The target is a bacterial single-stranded DNA-binding protein.

Target sequence: MARSSANITVKGNNVIDVELRYANSGTAMLRLRLAVERWKRNGEDWEKTQTSFVNCQLWGDLAEQTSTIVQKGMRCQVEGRLEERSWEDATTGDTRYAMQVVADDVFIPVEDIESMVRVQRGDKSQAKPQQSSAPAASAPAGDPFDEELDF

Starting minibinder sequence: GDEDLLGALMALEALEEVTNEEFGRVKDFLERNPDKYRAEAARAKNSYHLASILLRDYRRAQQ

Predicted starting complex, target first:
Amino acid sequence: MARSSANITVKGNNVIDVELRYANSGTAMLRLRLAVERWKRNGEDWEKTQTSFVNCQLWGDLAEQTSTIVQKGMRCQVEGRLEERSWEDATTGDTRYAMQVVADDVFIPVEDIESMVRVQRGDKSQAKPQQSSAPAASAPAGDPFDEELDF
Amino acid sequence: GDEDLLGALMALEALEEVTNEEFGRVKDFLERNPDKYRAEAARAKNSYHLASILLRDYRRAQQ
Repeated sequence: MARSSANITVKGNNVIDVELRYANSGTAMLRLRLAVERWKRNGEDWEKTQTSFVNCQLWGDLAEQTSTIVQKGMRCQVEGRLEERSWEDATTGDTRYAMQVVADDVFIPVEDIESMVRVQRGDKSQAKPQQSSAPAASAPAGDPFDEELDF
Repeated sequence: GDEDLLGALMALEALEEVTNEEFGRVKDFLERNPDKYRAEAARAKNSYHLASILLRDYRRAQQ
């Protein structure tokens, strides 16, 4: 029974190349890095005061699907769980921390879409198509990146 | 395994003090020594820790 979670929604522009990768288990992996800009009013003008960067980790089917749609520069919204990793820096010995979002979903603003084709599911299987639905490969167990290196 | 090495590269790429140029060089350095870093992965706390070890070793080798 989960008693705690840090659920977060992040909307921004992806600033890195989108590269789909696969673990030995066959699980797809994808990273996004969202730039989140803050603006404030300065008299009659607007000025950017801050840009924050949020690293997002995507797994499984979400990673594969996102890689075919999201590109560098595109605006999107990621919803997921905020997680922290820590380690002792090998050079200095100092404790360091990194935050990331493990994505549950990705959304594209409709105003940024000129056209789309909806996914068609489950009709006409005349040939011997085989959807290999490897049970664990497309869905991480909801675990964080864990303390051991899985990838 | 190779999953650990991929994770370390992804963590390395996320570190702000590492430029794209240095990242490429560290990646090449890792690819010349994969068995060493597979062994290091067994003792590393996480992928960021392994990335930190890799970066340290690379920078020492450049001196």

All structures and binding outcomes described here are computed predictions, not measurements.

## Variant 1: S47D, L50Y, S52A

Grafting S47D, L50Y and S52A onto the starting design, our first template, greatly loosens its predicted grip. All three sit in binder helix 4, where Ser52 hydrogen-bonds to the backbone of target Ala90, Ser47 grazes target Arg85, and Leu50 has no stable partner. Alanine cannot make that hydrogen bond, but the variant has no reliable bound structure and no single mutation can be blamed. We keep the template.

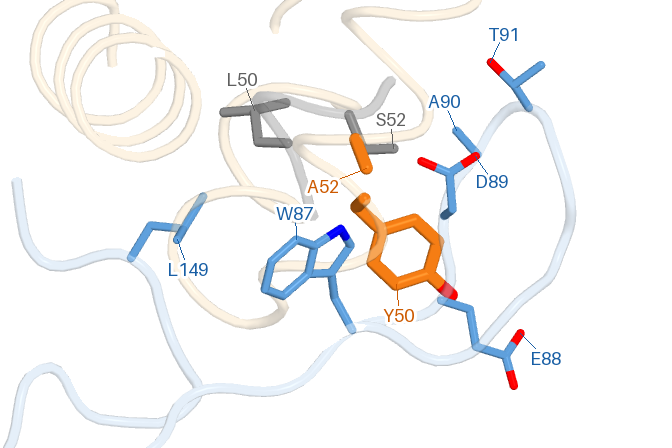
S52A and L50Y overlaid on the template's pose near target Trp87, Asp89, Ala90 and Leu149, with old side chains gray, new ones orange and target residues blue. These views use one predicted model apiece and draw its polar contacts as dashes; the text counts only contacts that most of the models share.

## Variant 2: A44Y

The binding prediction for A44Y is a large loss. Ala44 lies in a binder loop with no lasting target contact, yet the tyrosine variant cannot be placed with confidence. The contacts do not explain this, though a bulky ring might distort the loop. The mutation is dropped.

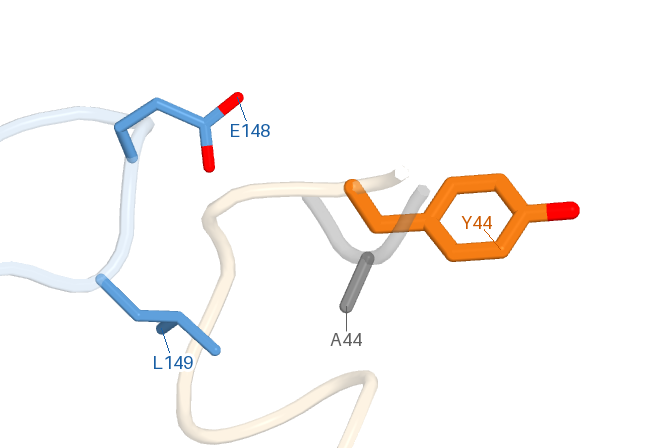
A44Y overlaid on the template's pose, with target Glu148 and Leu149.

## Variant 3: E16T

With E16T installed, the design is expected to bind about as well as the template. Glu16, in a binder loop, forms a salt bridge with target Arg33, which the shorter, neutral threonine only brushes. The bridge apparently adds little, as is common for charge pairs exposed to water. The template stays.

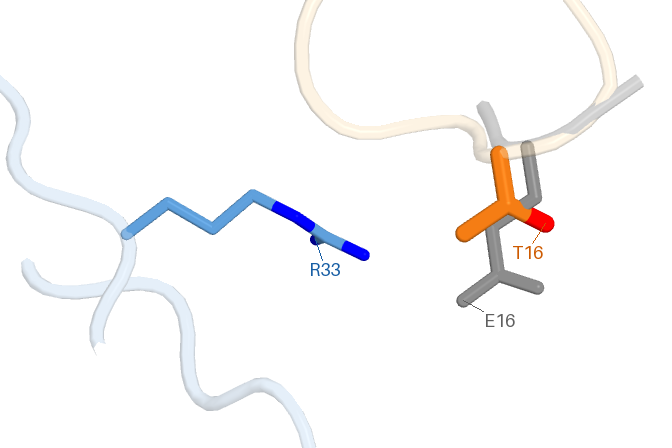
E16T beside target Arg33.

## Variant 4: E17Q

Adding E17Q to the template sharply weakens its modelled hold. Binder Glu17, in the same loop, forms a salt bridge with target Arg96. Glutamine keeps the size but removes the charge, and no convincing complex emerges. This charge therefore seems to matter far more than its neighbor's, and we retain Glu17.

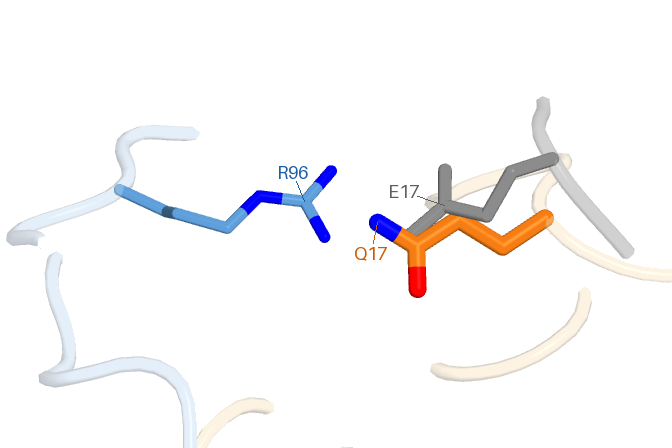
E17Q overlaid on the template's pose, with target Arg96.

## Variant 5: R56Y

For R56Y, the computed result is a loss of binding. Arg56 in binder helix 4 rests against target Ala90 and Thr91, whereas the tyrosine variant's placement is uncertain. A flexible side chain may follow this target loop better than a rigid ring. Arg56 stays.

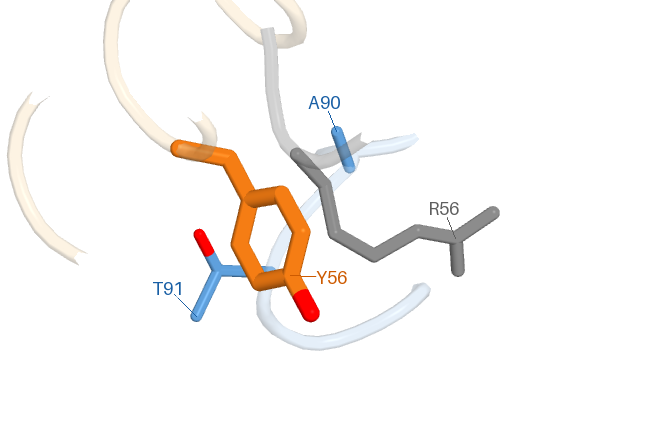
R56Y beside target Ala90 and Thr91.

## Variant 6: L15F, E16P, K36R

With L15F, E16P and K36R installed, the design is predicted to be a superior binder. In the binder loop, Phe15 keeps leucine's contact with target Trp87 and also reaches target Arg96. Pro16 gives up the salt bridge to target Arg33 and lightly touches Arg96. Position 36, in binder helix 3, has no steady contact before or after.

Elsewhere, binder Ser52 settles against target Asp89, and binder Glu17 comes near that same acid, a potentially repulsive pairing. We cannot assign credit from this variant alone. It becomes the template.

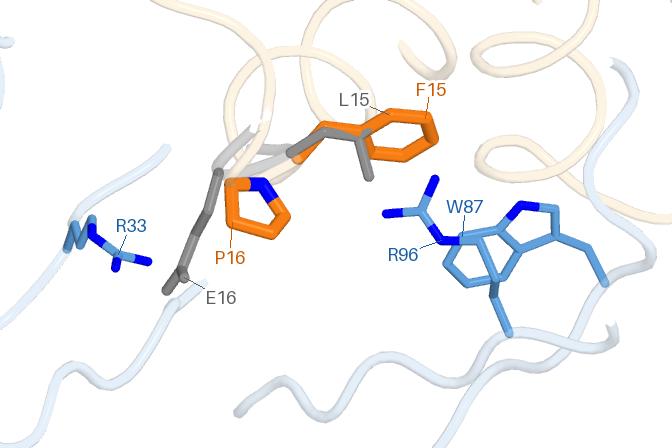
L15F and E16P with target Arg33, Trp87 and Arg96.

## Variant 7: F15L

Grafting the reversion F15L onto the new template improves its predicted grip. Leu15 still lies against target Trp87 but lets go of Arg96. In binder helix 1, Asp2 gains a hydrogen bond to target Asn24, while Glu3 trades packing against target Ala23 for hydrogen bonds to target Ser25 and Thr27.

Undoing one mutation helps untangle a group: the previous gain probably comes from E16P, K36R or both. Proline may stiffen the loop, but its effect is not isolated. This variant, carrying Pro16 and Arg36, is now the template.

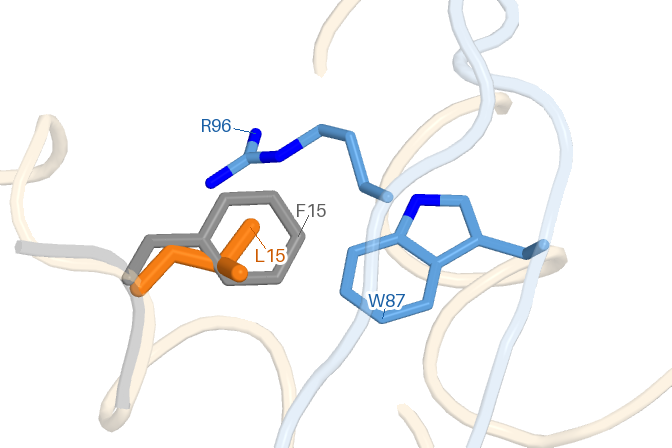
F15L with target Trp87 and Arg96.

## Variant 8: Y48F, S52G, I53V

The binding prediction for Y48F, S52G and I53V together is a large loss. In binder helix 4, Tyr48 nestles among target Arg85, Trp87 and Ala98 and hydrogen-bonds to target Gln100, while Ser52 and Ile53 engage target Ala90. The variant finds no dependable pose. The mutations remove the hydrogen-bonding hydroxyls at 48 and 52, and glycine may also destabilize the helix, but these effects cannot be separated. None is kept.

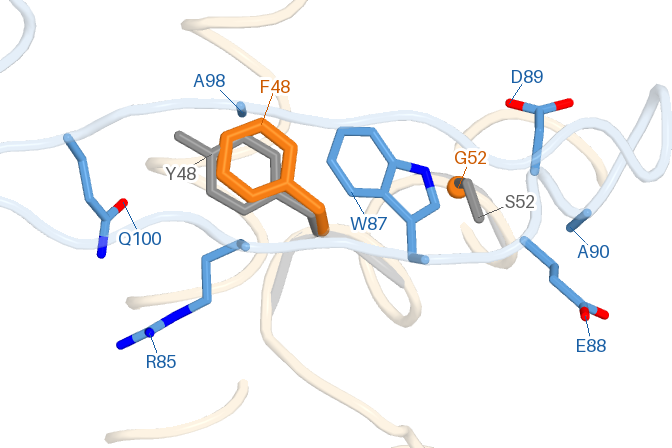
Y48F and S52G overlaid on the template's pose, with target Arg85, Trp87, Ala90, Ala98 and Gln100.

## Variant 9: I53W

With I53W in place, the design is expected to be a far inferior binder. Ile53 in binder helix 4 leans on target Ala90, and the tryptophan variant cannot be positioned reliably. The large indole ring probably needs more room than this contact offers. The template is unchanged.

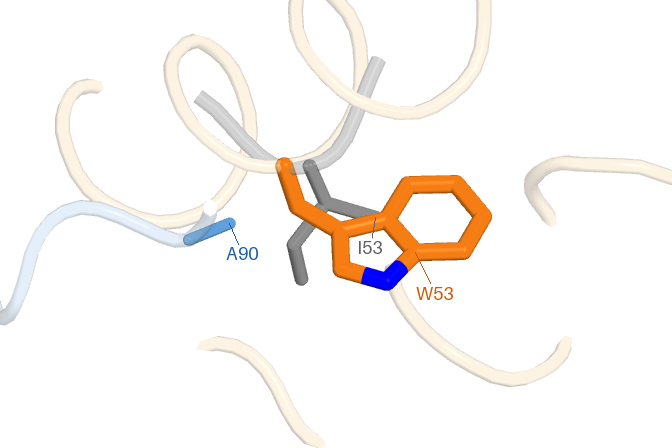
I53W overlaid on the template's pose, with target Ala90.

## Variant 10: D2M

Introducing D2M greatly loosens the template's computed grip. Asp2, at the start of binder helix 1, touches target Ala23 and Asn24 and hydrogen-bonds to the latter. With methionine, the binding mode becomes uncertain. Losing that polar contact is a plausible cause, as is losing a negative charge that suits a helix's N-terminus. We keep Asp2.

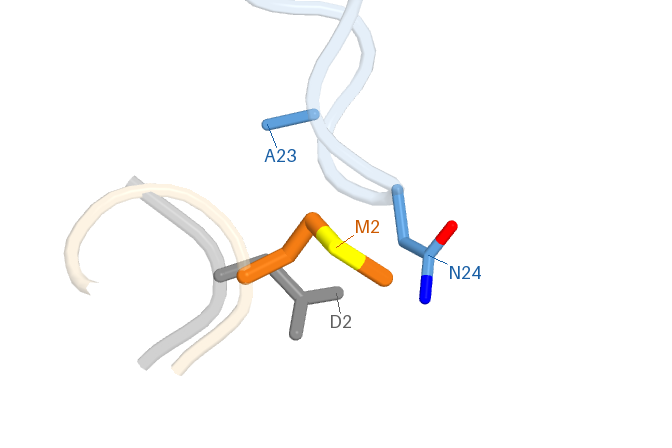
D2M overlaid on the template's pose, with target Ala23 and Asn24.

## Variant 11: M10F

For M10F, the computed result is a gain in binding. Met10 in binder helix 1 lies on the target's strands at Met29, Arg31 and Gln57. Phenylalanine preserves those contacts and extends to target Asn55, Cys56 and Gln100, while binder Glu13 gains a salt bridge with target Arg31. A broad, flat ring likely covers this sheet more fully than a narrow, flexible chain, and it has less freedom to lose on binding. This variant becomes the template.

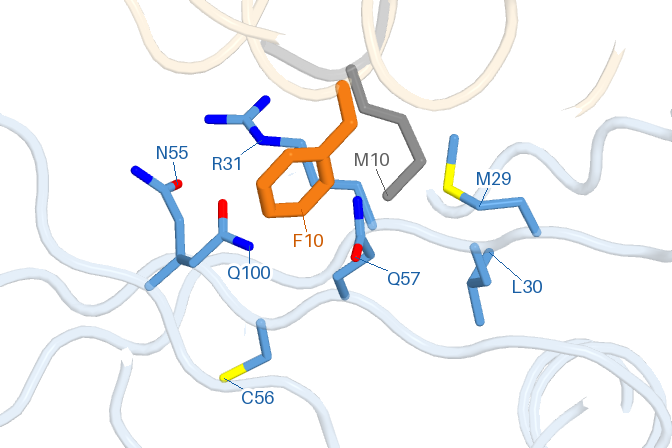
M10F against target Met29, Arg31, Asn55, Cys56, Gln57 and Gln100.

## Variant 12: E3T

With E3T installed, the design is predicted to be an inferior binder. In the current template, Glu3 of helix 1 contacts target Ala23, Thr27, Trp59 and Pro144 and hydrogen-bonds to target Ser25 and Thr27. Threonine merely skims Ala23, Ser25 and Trp59, apparently lacking the reach. Binder Asp2 and Phe10 also lose some contacts, suggesting that Glu3 helps seat the helix. Glu3 stays.

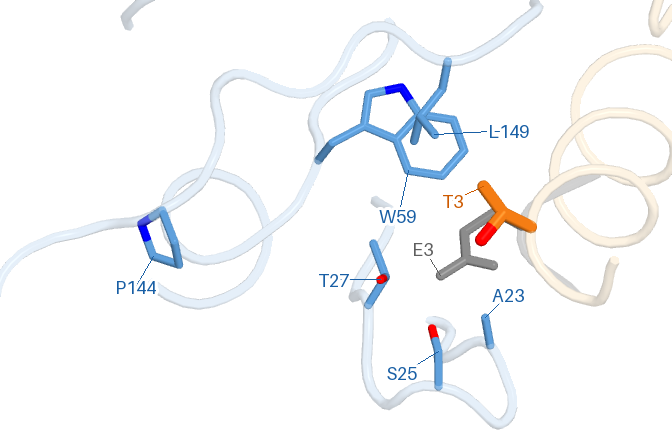
E3T with target Ala23, Ser25, Thr27, Trp59 and Pro144.

## Variant 13: L6D, E17R, Y48Q

Grafting L6D, E17R and Y48Q onto the template severely weakens its modelled hold. No trustworthy pose results, and each mutation offers a possible reason. L6D puts a charge where binder helix 1 meets target Arg21, Tyr22, Ala23, Met29 and Trp59. E17R replaces the salt bridge to target Arg96 with a like-charge pairing. Y48Q removes the ring lying against target Arg85, Trp87 and Ala98. All three are discarded.

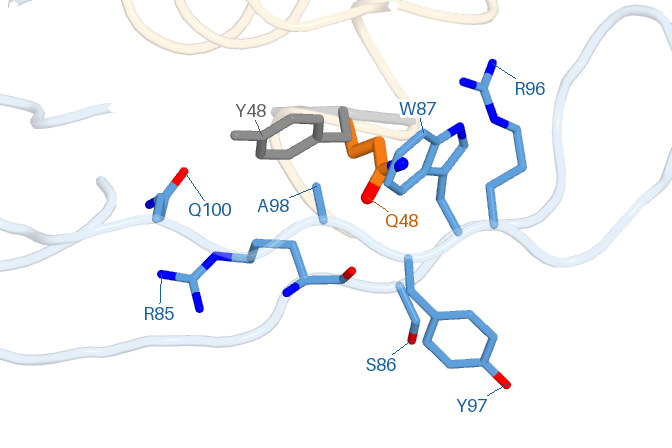
Y48Q overlaid on the template's pose, with target Arg85, Trp87, Ala98 and Gln100.

## Variant 14: I53V

The binding prediction for I53V is essentially no change. Valine, one carbon smaller, maintains the contact between binder helix 4 and target Ala90. Set beside I53W, this suggests that the position tolerates trimming but not much extra bulk. It also points to Y48F or S52G as the likelier trouble in variant 8. The template keeps Ile53.

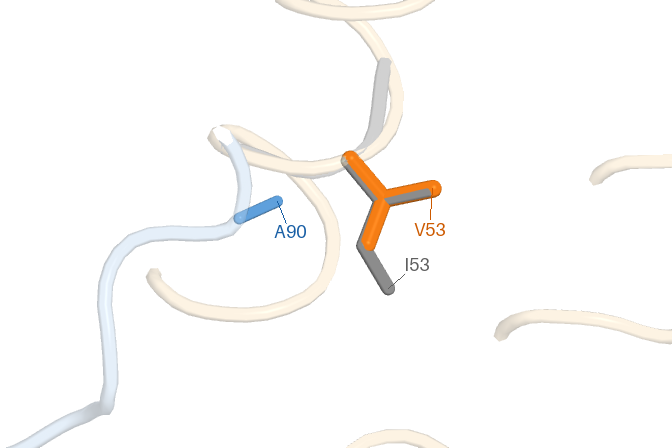
I53V beside target Ala90.

## Variant 15: Y48K

With Y48K in place, the design is expected to bind far more weakly. Lysine lacks the flat face that binder Tyr48 presents to target Arg85, Trp87 and Ala98, along with its hydroxyl for target Gln100, and its charge may repel Arg85. As with the other variants that replace this tyrosine, the complex cannot be modelled confidently. We retain Tyr48.

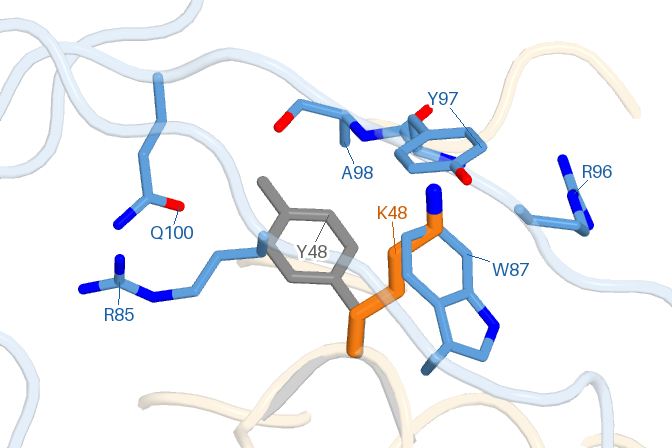
Y48K overlaid on the template's pose, with target Arg85, Trp87, Ala98 and Gln100.

## Variant 16: A14F

Adding A14F to the template greatly loosens its predicted grip. Ala14 in binder helix 1 only grazes target Arg31 and Asn55, and phenylalanine packs against both. At the helix's other end, however, Asp2 loses its contact with target Ala23 and its hydrogen bond to the backbone of target Asn24, and Glu3 stops packing against target Thr27. The ring may lever the helix out of position, so that a local gain costs more elsewhere. Ala14 stays.

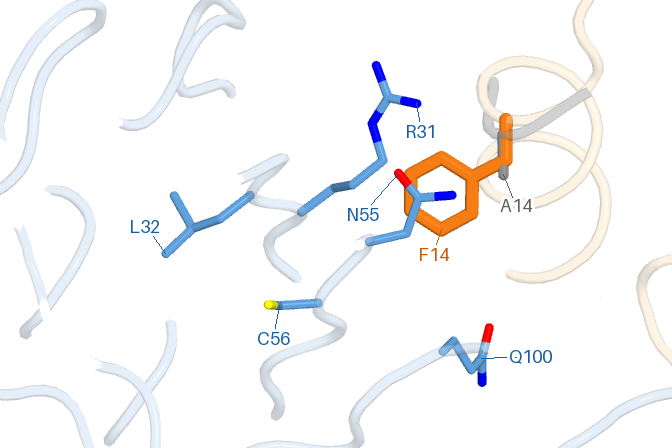
A14F with target Arg31, Asn55 and their neighbors.

## Variant 17: L50R

For L50R, the computed result is a large loss of binding. Leu50 in binder helix 4 makes only glancing contact with target Phe145, and the arginine variant has no reliable pose. So slight a contact does not explain the loss; leucine may instead support the binder's own fold. The mutation is dropped.

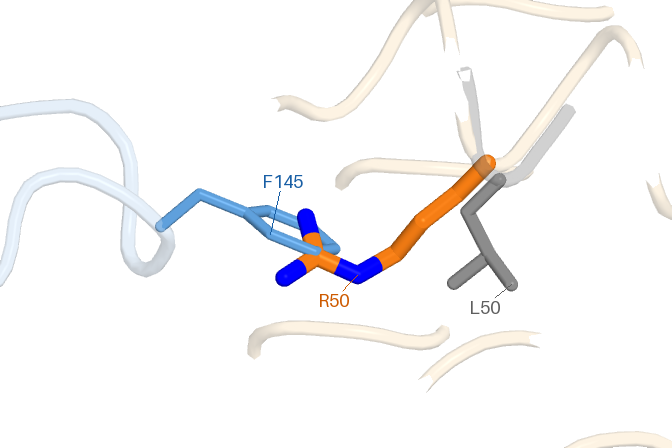
L50R overlaid on the template's pose, with target Phe145.

## What this target wants from a binder

The best design is variant 11, which carries M10F, E16P and K36R and is predicted to bind far better than the starting design.

Final sequence: GDEDLLGALFALEALPEVTNEEFGRVKDFLERNPDRYRAEAARAKNSYHLASILLRDYRRAQQ

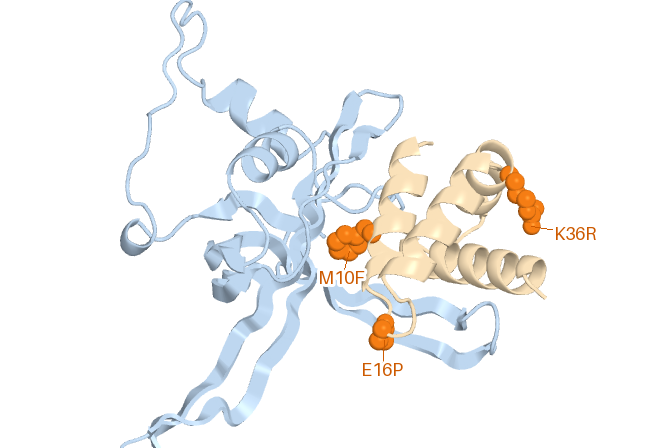
The final complex, with the target pale blue, the binder pale orange and the side chains changed by M10F, E16P and K36R as orange spheres.

Along binder helix 1, the predictions favor a polar tip followed by a hydrophobic face. Asp2 and Glu3 hydrogen-bond to target Asn24, Ser25 and Thr27, while Leu6 and an aromatic ring at position 10 cover the strands around target Met29. Binder Glu13 pairs with target Arg21 and Arg31, though no variant tests it.

In the following binder loop, they favor leucine over phenylalanine at 15, against target Trp87, and a negative charge at 17, facing target Arg96. Position 16 can do without its salt bridge, and proline there is supported only in company with Arg36.

On binder helix 4, they favor tyrosine at 48, against target Arg85, Trp87 and Ala98. Around target Ala90, they favor isoleucine or valine at 53, arginine over tyrosine at 56, and probably serine at 52, which is changed only in combinations.

The predictions argue against removing the acids at binder positions 2, 3 and 17, replacing Tyr48, placing large rings at 14, 44 or 53, and putting arginine at 50. Even a position that hardly touches this target may have little tolerance for change.